Target: a GNAT family N-acetyltransferase from Sulfitobacter.

Target sequence: MGQLNDDALLRVVRGSNPDLTLGVECDDALRAILELHCIDSTHAEIGLSVEDAYQGRGYGRRLFHRGLAEARARNIETVDVNFLRSNIAIKKLCIEEGGEIRCRGGECVAQLSLN

Starting minibinder sequence: NILKFVENLIERMEEFLSVKDDPEKLREQYDEHGFIPEDEIEFYREKLKDPEVKKYMKENGKEDLAERFNSVADEYLEVVKKLEQ

A model of the two together, with the target as the first chain:
């Protein structure tokens, strides 16, 4: 368990379904959550959510980078990130990581190569 | 590698544009592959303005890539906007 900044704490839960949950605890609650779901030995999906009032503090970015590192440690080669088209923050994170993004209607998926 | 990403985006946009005059094939491409969000296209358009990126492209014989990217992107975004209406 580690301190991210000021009063925010990183929580890590390992298991099955999801294979990994990362959380940022701030102000007595989880304000950001990342889940890693390993689909097979080299492919995984990431779910990331940040409470609206806590956006802009770097929590999503910190969880996203940690989640990708954890996926690499598990020999994952590709990650899919599903998100709403309106979710500017997650879309930006995926673009910055070189994700190949496809949007259809109001839904998007980014495919990231971890190689 | 910025070069790989930009060339991949051009290829994806050109593939979509190759059937721009066939509404049924355009719909099939959209239904199967979706579209590249404008945000991603604009991100690379801005990246291609960076002097360090321009230097890298020139050193790799790709100094015209930004102009090609912008031209293809302009047409791509116009076609996608019409399709979504």
């Amino acid at each position: 368990m580690g301190q991210l900044n000021d009063d925010a704490l990183l929580r890590v839960v390992r298991g099955s379904n999801p294979d990994l949950t990362l959380g940022v605890e701030c102000d007595d609650a989880l304000r950001a959550i990342l889940e890693l779901h390993c689909i097979d030995s080299t492919h995984a999906e990431i779910g990331l959510s940040v409470e609206d009032a806590y956006q802009g503090r770097g929590y999503g970015r910190r969880l996203f980078h940690r989640g990708l590192a954890e996926a690499r440690a598990r020999n994952i080669e590709t990650v899919d990130v599903n998100f709403l088209r309106s979710n500017i923050a997650i879309k930006k994170l995926c673009i910055e990581e070189g994700g190949e993004i496809r949007c259809r209607g109001g839904e998007c998926v980014a495919q990231l190569s971890l190689n | 590698n910025i070069l790989k990403f930009v060339e991949n985006l051009i290829e994806r946009m050109e593939e979509f544009l190759s059937v721009k005059d066939d509404p049924e094939k355009l719909r099939e491409q959209y239904d199967e592959h979706g579209f590249i969000p404008e945000d991603e296209i604009e991100f690379y358009r801005e990246k291609l303005k960076d002097p360090e990126v321009k230097k890298y492209m020139k050193e790799n014989g790709k100094e015209d890539l930004a102009e090609r990217f912008n031209s293809v992107a302009d047409e791509y975004l116009e076609v996608v906007k019409k399709l979504e209406q």

All structures and binding effects described here were computed, and none has been tested by experiment.

## Design 1: Glu40→Val

Checked Glu40→Val in silico; it looked like a large downgrade from the starting design, the first reference. Glu40, in the binder's third helix, had packed against target Ile95 and Ile101. With valine, the model could not place the binder with confidence. A hydrophobic residue might seem a natural partner for isoleucines, but valine is short and branched, and probably could not reach as far as glutamate. The mutation was dropped.

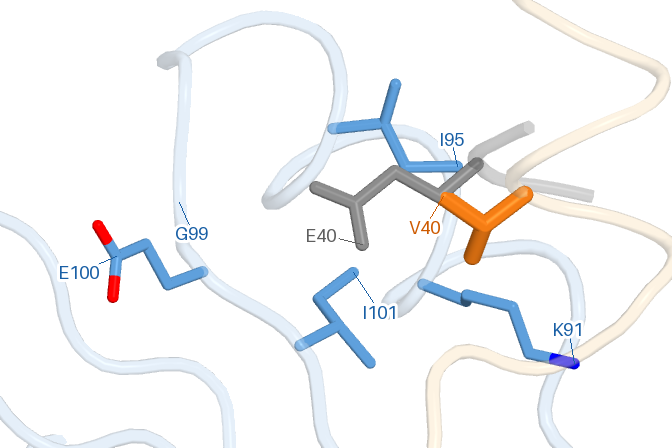
Glu40→Val near target Ile95 and Ile101, with the old side chain in gray, the new one in orange and target residues in blue. The close-ups each come from a single predicted structure, whose polar contacts are dashed; some don't hold up in repeat predictions, and the text doesn't count them.

## Design 2: Asp31→Ala and Lys82→Glu

The comment on Asp31→Ala with Lys82→Glu was that the pair seemed to help predicted binding. Binder residue 31, in the second helix, hydrogen-bonded to target Arg104 through its backbone, so alanine kept that bond. Residue 82, in the fifth helix, had no lasting contact with the target as either lysine or glutamate. These contacts did not explain the gain, and neither mutation could be credited alone. Both were carried forward in the new reference.

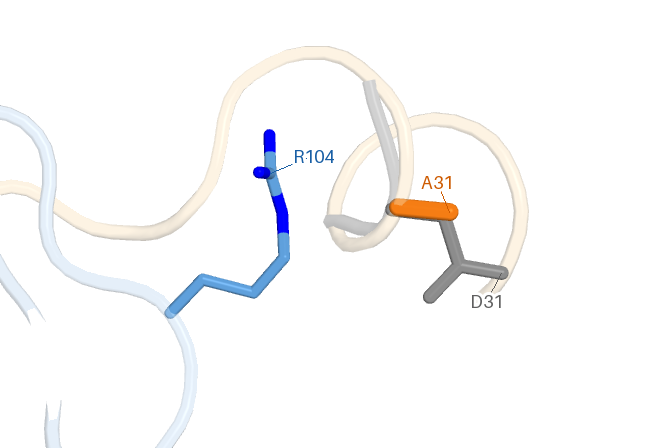
Asp31→Ala beside target Arg104.

## Design 3: Tyr30→Trp and Phe43→His

Flagged Tyr30→Trp with Phe43→His as probably much looser than the reference in the model. Tyr30, in the binder's second helix, had rested against target Arg104 and hydrogen-bonded to the backbone of Gly105. Phe43, in the third helix, had covered target Ile95 and Glu96. The double mutant had no reliable placement. Tryptophan is bulkier than tyrosine and lacks its hydroxyl, while histidine offers less nonpolar surface than phenylalanine, so either could have been responsible. Neither was kept.

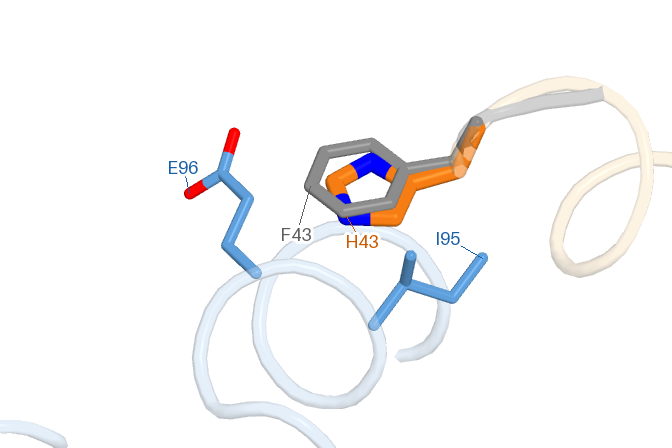
Phe43→His near target Ile95 and Glu96, with the variant laid onto the earlier design's pose.

## Design 4: Tyr30→Arg and Tyr44→Phe

An in silico check of Tyr30→Arg with Tyr44→Phe suggested a severe downgrade. The binding mode again became uncertain. Arginine at binder position 30 would put a positive charge where the aromatic ring had met target Arg104, a plausible source of repulsion. Tyr44, in the third helix, had only grazed target Ile95 and Gly98, though its hydroxyl might have mattered within the binder. The two effects could not be separated, and both tyrosines stayed.

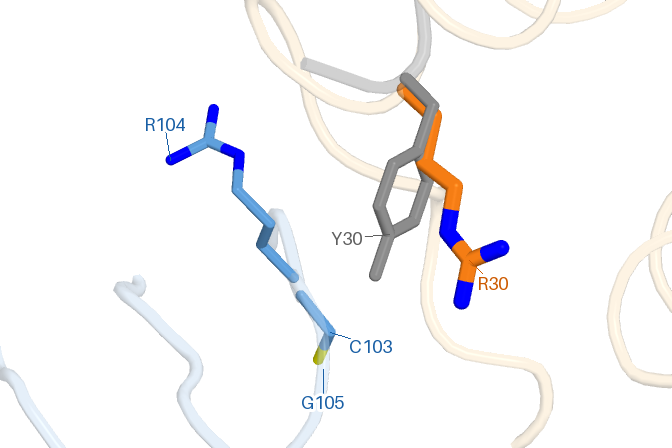
Tyr30→Arg near target Cys103, Arg104 and Gly105, with the variant laid onto the earlier design's pose.

## Design 5: Phe35→Tyr

Phe35→Tyr drew the comment that it seemed to hurt predicted binding. Phe35, in the loop between the binder's second and third helices, made a backbone-to-backbone hydrogen bond with target Cys103. Tyrosine preserved it, added a hydrogen bond to target Arg85, and packed against Arg85 and Cys103. However, binder Tyr30 lost its packing on target Arg104. Accommodating the hydroxyl may have disturbed a more valuable neighboring contact. Phenylalanine was retained.

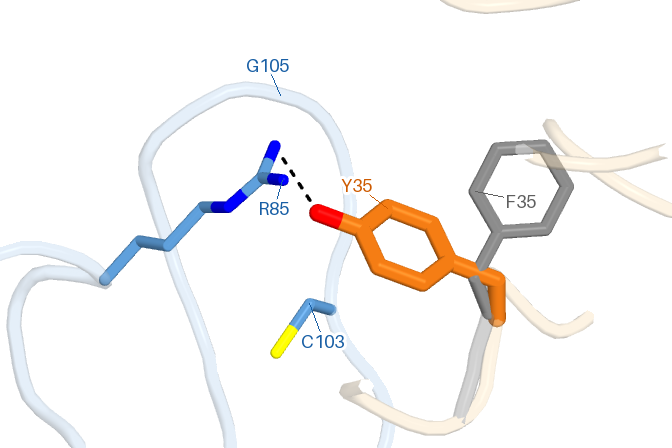
Phe35→Tyr among target Arg85, Cys103 and Gly105.

## Design 6: Glu40→Met

Flagged Glu40→Met, with computed binding probably far weaker than the reference's. In this reference, binder Glu40 both packed against target Ile95 and Ile101 and hydrogen-bonded to the Ile101 backbone. Methionine kept the packing but lost the bond, and new packing of binder Arg12 on target Arg102 did not compensate. Together with the valine result, this suggested that position 40 needed a polar tip as well as length. Methionine was discarded.

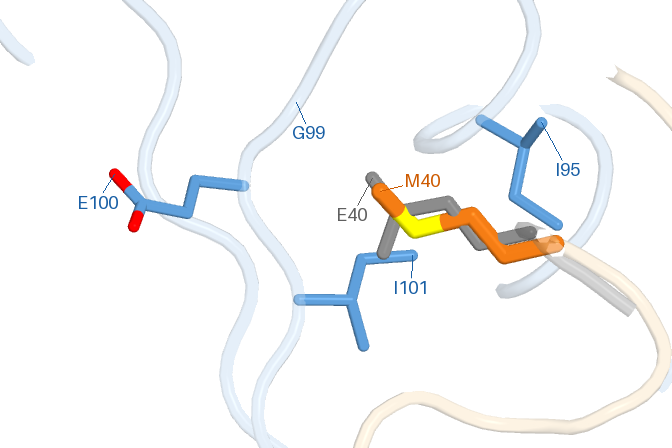
Glu40→Met near target Ile95, Gly99, Glu100 and Ile101.

## Design 7: Asn8→Val

Checked Asn8→Val computationally; it looked like a major step down. Asn8, in the binder's first helix, had hydrogen-bonded to target Glu100. With valine, no dependable pose emerged. Valine's side chain cannot donate a hydrogen bond, so it may have left the target's carboxylate facing a nonpolar surface, although an effect on the helix itself was also possible. Asparagine stayed.

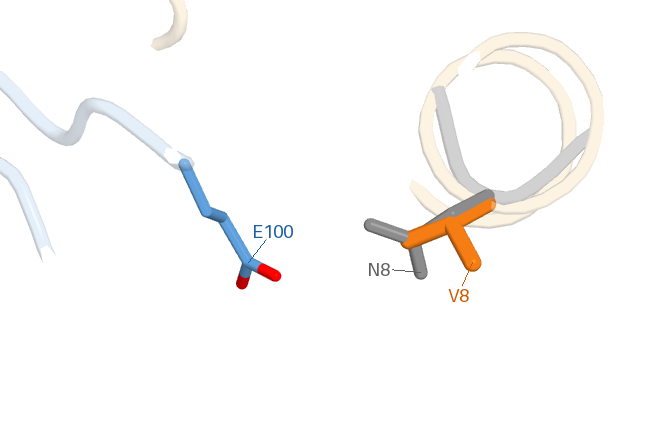
Asn8→Val near target Glu100, with the variant laid onto the earlier design's pose.

## Design 8: Glu84→Asp

The comment on Glu84→Asp was that it seemed not to matter for predicted binding. Glu84, near the end of the binder's fifth helix, formed a salt bridge with target Arg85, and aspartate did the same. The long, flexible arginine could presumably meet either carboxylate, making the shorter side chain acceptable. The reference kept glutamate.

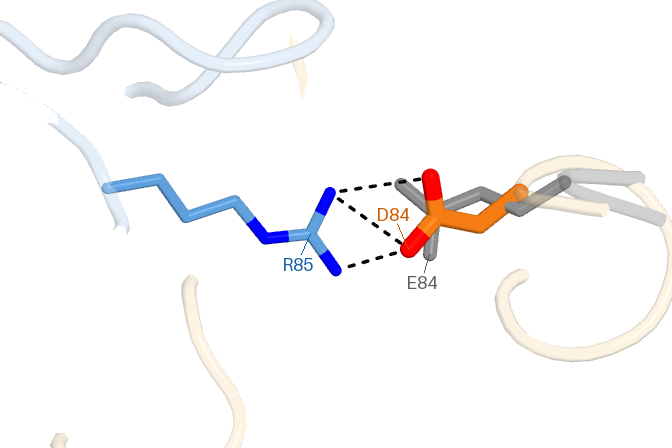
Glu84→Asp beside target Arg85.

## Design 9: Glu40→Gln

Flagged Glu40→Gln as probably tighter than the reference, going by the prediction. Binder Gln40 still packed against target Ile95 and Ile101, but its hydrogen bond went to the backbone of Gly99 instead of Ile101. Glutamine has glutamate's reach without its charge, and its amide can donate as well as accept hydrogen bonds. That may suit a partly nonpolar site edged by backbone groups. The gain came even though binder Arg12 lost its salt bridge with target Glu100. This design became the reference.

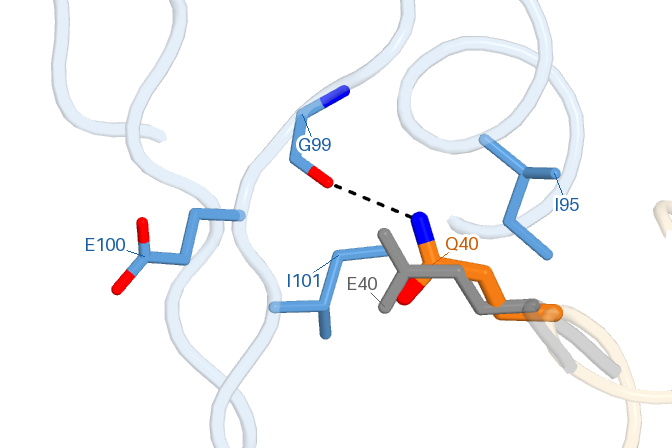
Glu40→Gln near target Ile95, Gly99, Glu100 and Ile101.

## Design 10: His33→Lys

Checked His33→Lys in silico; it looked like a wash. His33, in the binder's second helix, had hydrogen-bonded to target Arg102 through both backbone and side chain. Lysine only brushed Arg102 and Arg104. The contacts alone did not explain why this cost so little, but those bonds were apparently dispensable in this setting. Histidine remained.

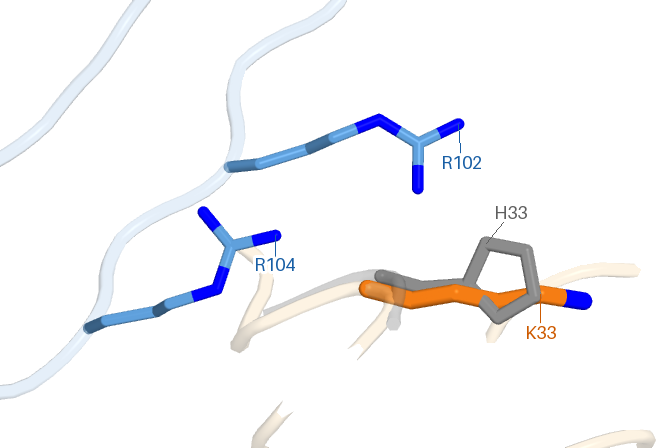
His33→Lys near target Arg102 and Arg104.

## Design 11: Lys54→Ile

Lys54→Ile was noted as seeming to make no real difference to modeled binding. The position lay in the binder's fourth helix, and neither residue had a persistent contact with the target. Trading a charge for a hydrophobic group there presumably offered the interface nothing. The mutation was not adopted.

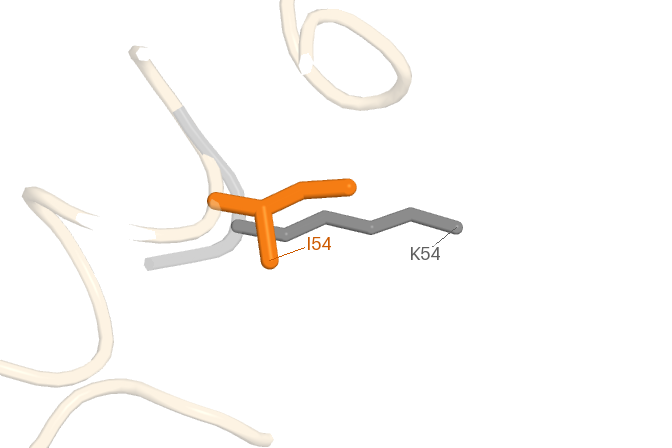
Lys54→Ile, with no target residue close enough to be drawn.

## Design 12: Asp39→Trp and Gln40→Tyr

Flagged Asp39→Trp with Gln40→Tyr as predicted to be far looser than the reference. In the binder's third helix, Asp39 had packed against target Lys91 and formed a salt bridge with it, next to Gln40's contacts with target Ile95, Gly99 and Ile101. The double mutant moved to a different pose. Trp39 lay against target residues 30 to 33 and 49 to 51, hydrogen-bonding to the backbone of target Leu30. Tyr40 packed on target Ile33 and Ser49 and hydrogen-bonded to target Glu35.

The large rings probably fitted the original site poorly, though their separate effects were unknown. Broad contact on another surface did not make a better design, and both mutations were dropped.

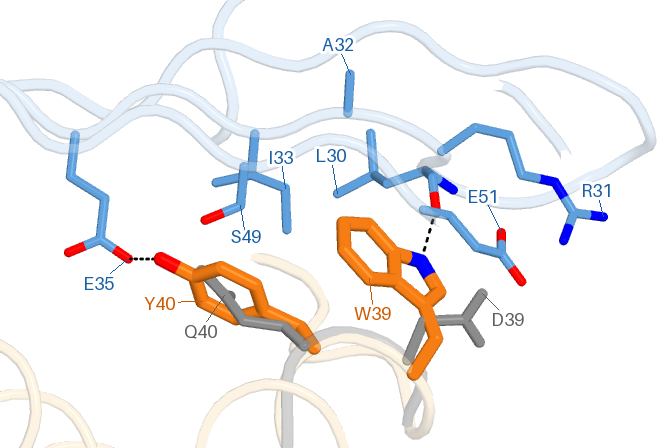
Asp39→Trp and Gln40→Tyr near target Leu30, Arg31, Ala32, Ile33, Glu35, Ser49 and Glu51, with the old binder laid onto the new pose.

## Design 13: Gln40→Val

An in silico check of Gln40→Val pointed to a large downgrade. The binder, previously packed on target Ile95 and Ile101 and bonded to the Gly99 backbone through Gln40, could no longer be placed reliably. This echoed design 1 and supported the inference that a short, nonpolar side chain was a poor match here. Glutamine stayed.

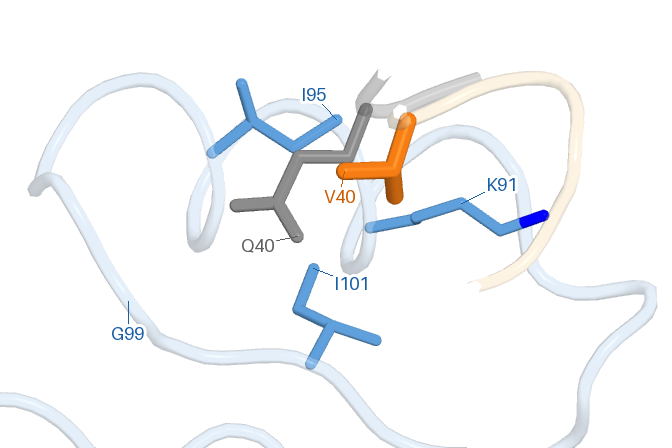
Gln40→Val near target Lys91, Ile95, Gly99 and Ile101.

## Design 14: Phe35→Tyr

The comment on Phe35→Tyr, now alongside Gln40, was that it seemed to weaken predicted binding. As in design 5, the binder's tyrosine kept the backbone bond to target Cys103, packed on Arg85 and Cys103, and hydrogen-bonded to Arg85. Once more binder Tyr30 lost its packing on target Arg104. Seeing the same exchange in both backgrounds made a trade-off between these positions more plausible. Phe35 was kept.

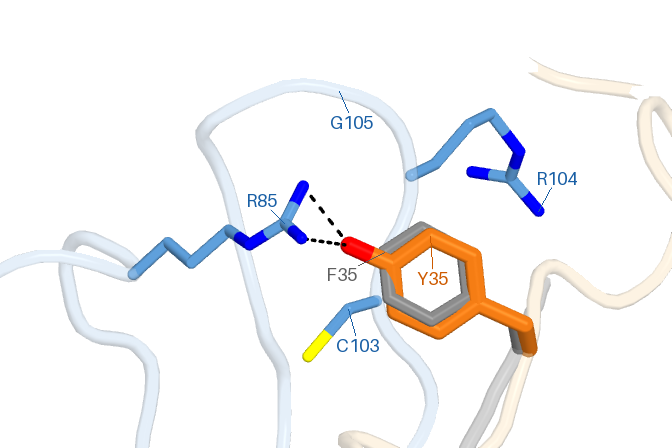
Phe35→Tyr among target Arg85, Cys103, Arg104 and Gly105.

## Design 15: His33→Lys and Ile36→Pro

Flagged His33→Lys with Ile36→Pro as probably much weaker in modeled binding. Binder Lys33 again gave up the hydrogen bonds to target Arg102, while loop residue 36 made only glancing contact with target Ile101 before and after. Further damage appeared elsewhere. Binder Arg12 lost its packing on target Glu100 and its bond to the Ile101 backbone, and binder Ala31 lost its backbone bond to target Arg104.

Since His33→Lys alone had been neutral, suspicion fell on the proline, by itself or in combination. Its constrained backbone, directly before binder Pro37, may have reshaped the loop and shifted the binder along the target strand. Neither mutation was retained.

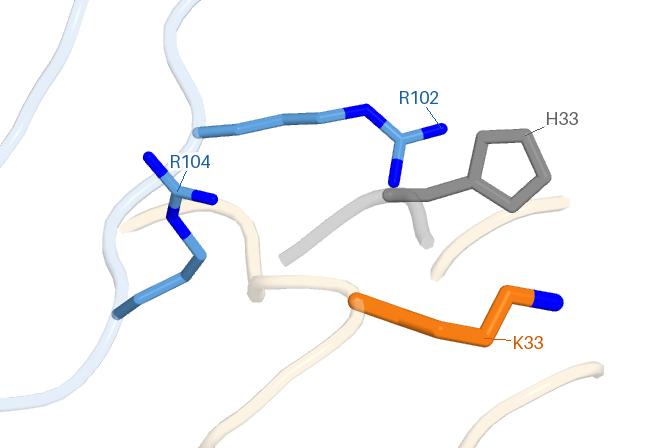
His33→Lys near target Arg102 and Arg104.

## Design 16: Leu83→Val

Checked Leu83→Val in the model; it came out about even. Neither side chain at this position in the binder's fifth helix engaged the target consistently. The smaller hydrophobic residue seemed to be tolerated even next to the salt-bridging Glu84. The reference was unchanged.

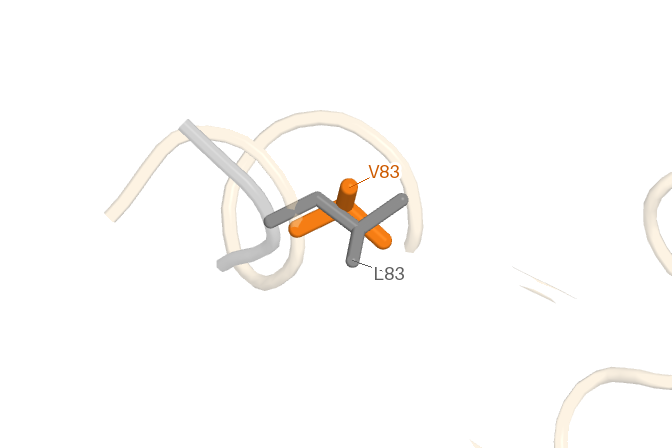
Leu83→Val, with no target residue close enough to be drawn.

## Design 17: Phe5→Pro

Phe5→Pro drew the comment that it seemed to matter little for computed binding. Phe5, in the binder's first helix, had packed against target Gly98, and proline made no sustained contact. That packing therefore appeared to contribute little. Proline usually disrupts helices, but may have been tolerated so near the start of the chain. Phenylalanine stayed.

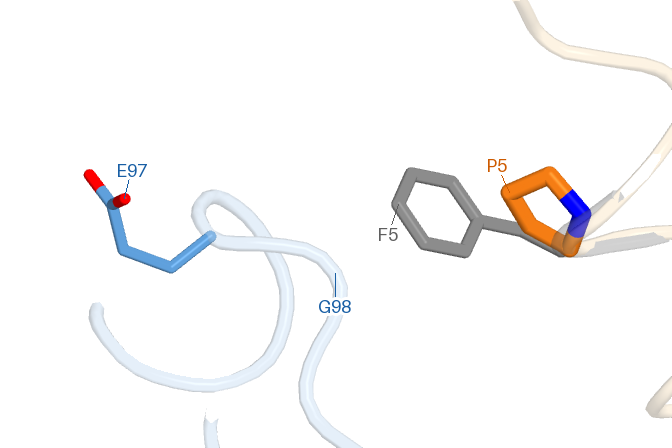
Phe5→Pro near target Glu97 and Gly98.

## Design 18: Glu84→Lys

Flagged Glu84→Lys as probably far looser than the reference in the prediction. The salt bridge from binder Glu84 to target Arg85 gave way to positive charges in close proximity. With aspartate tolerated in design 8, this suggested that charge mattered more than length here. The mutation was dropped.

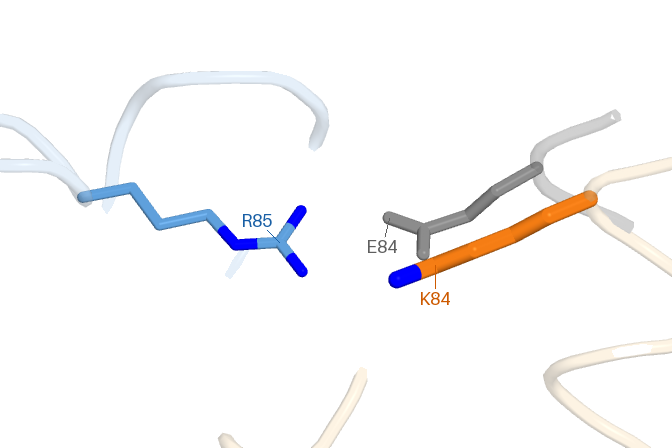
Glu84→Lys beside target Arg85.

## The best design and what the predictions favor

Design 9 was the best overall, carrying Asp31→Ala, Glu40→Gln and Lys82→Glu. It was predicted to bind far better than the starting design, with a confidently modeled interface.

Final sequence: NILKFVENLIERMEEFLSVKDDPEKLREQYAEHGFIPEDQIEFYREKLKDPEVKKYMKENGKEDLAERFNSVADEYLEVVKELEQ

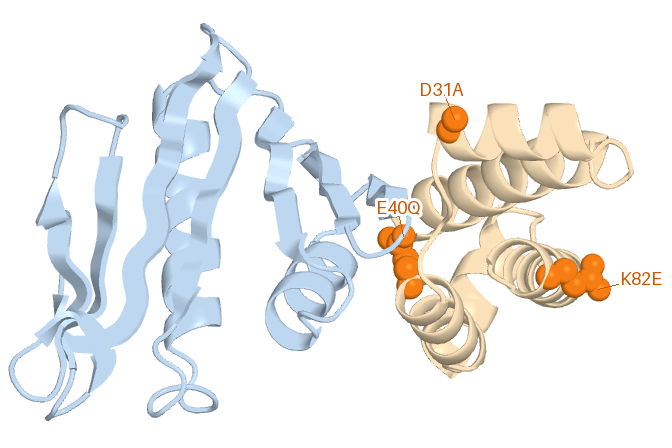
The whole final complex, with the target in pale blue, the binder in pale orange and side chains that differ from the start as orange spheres.

The predictions favored a binder lying along the target's strand from Glu100 to Arg104 and against the helix bearing Lys91 and Ile95. Backbone hydrogen bonds from binder residues 31, 32, 33 and 35 held the strand, with Arg12 and Pro37 also contacting it. At binder position 40, the preference was for a long side chain with a polar tip, best met by glutamine, which packed on target Ile95 and Ile101 while bonding to the backbone. Position 84 favored an acid opposite target Arg85, position 8 asparagine near target Glu100, and position 35 phenylalanine over tyrosine.

Binder Tyr30 on target Arg104, Asp39 on Lys91 and Phe43 on Ile95 also looked worth preserving, though each was changed only alongside another mutation. Binder positions 5, 33, 54 and 83 tolerated the single substitutions tried. The predictions argued against valine or methionine at 40, valine at 8, a positive charge at 84, paired bulky aromatics at 39 and 40, and probably proline at 36.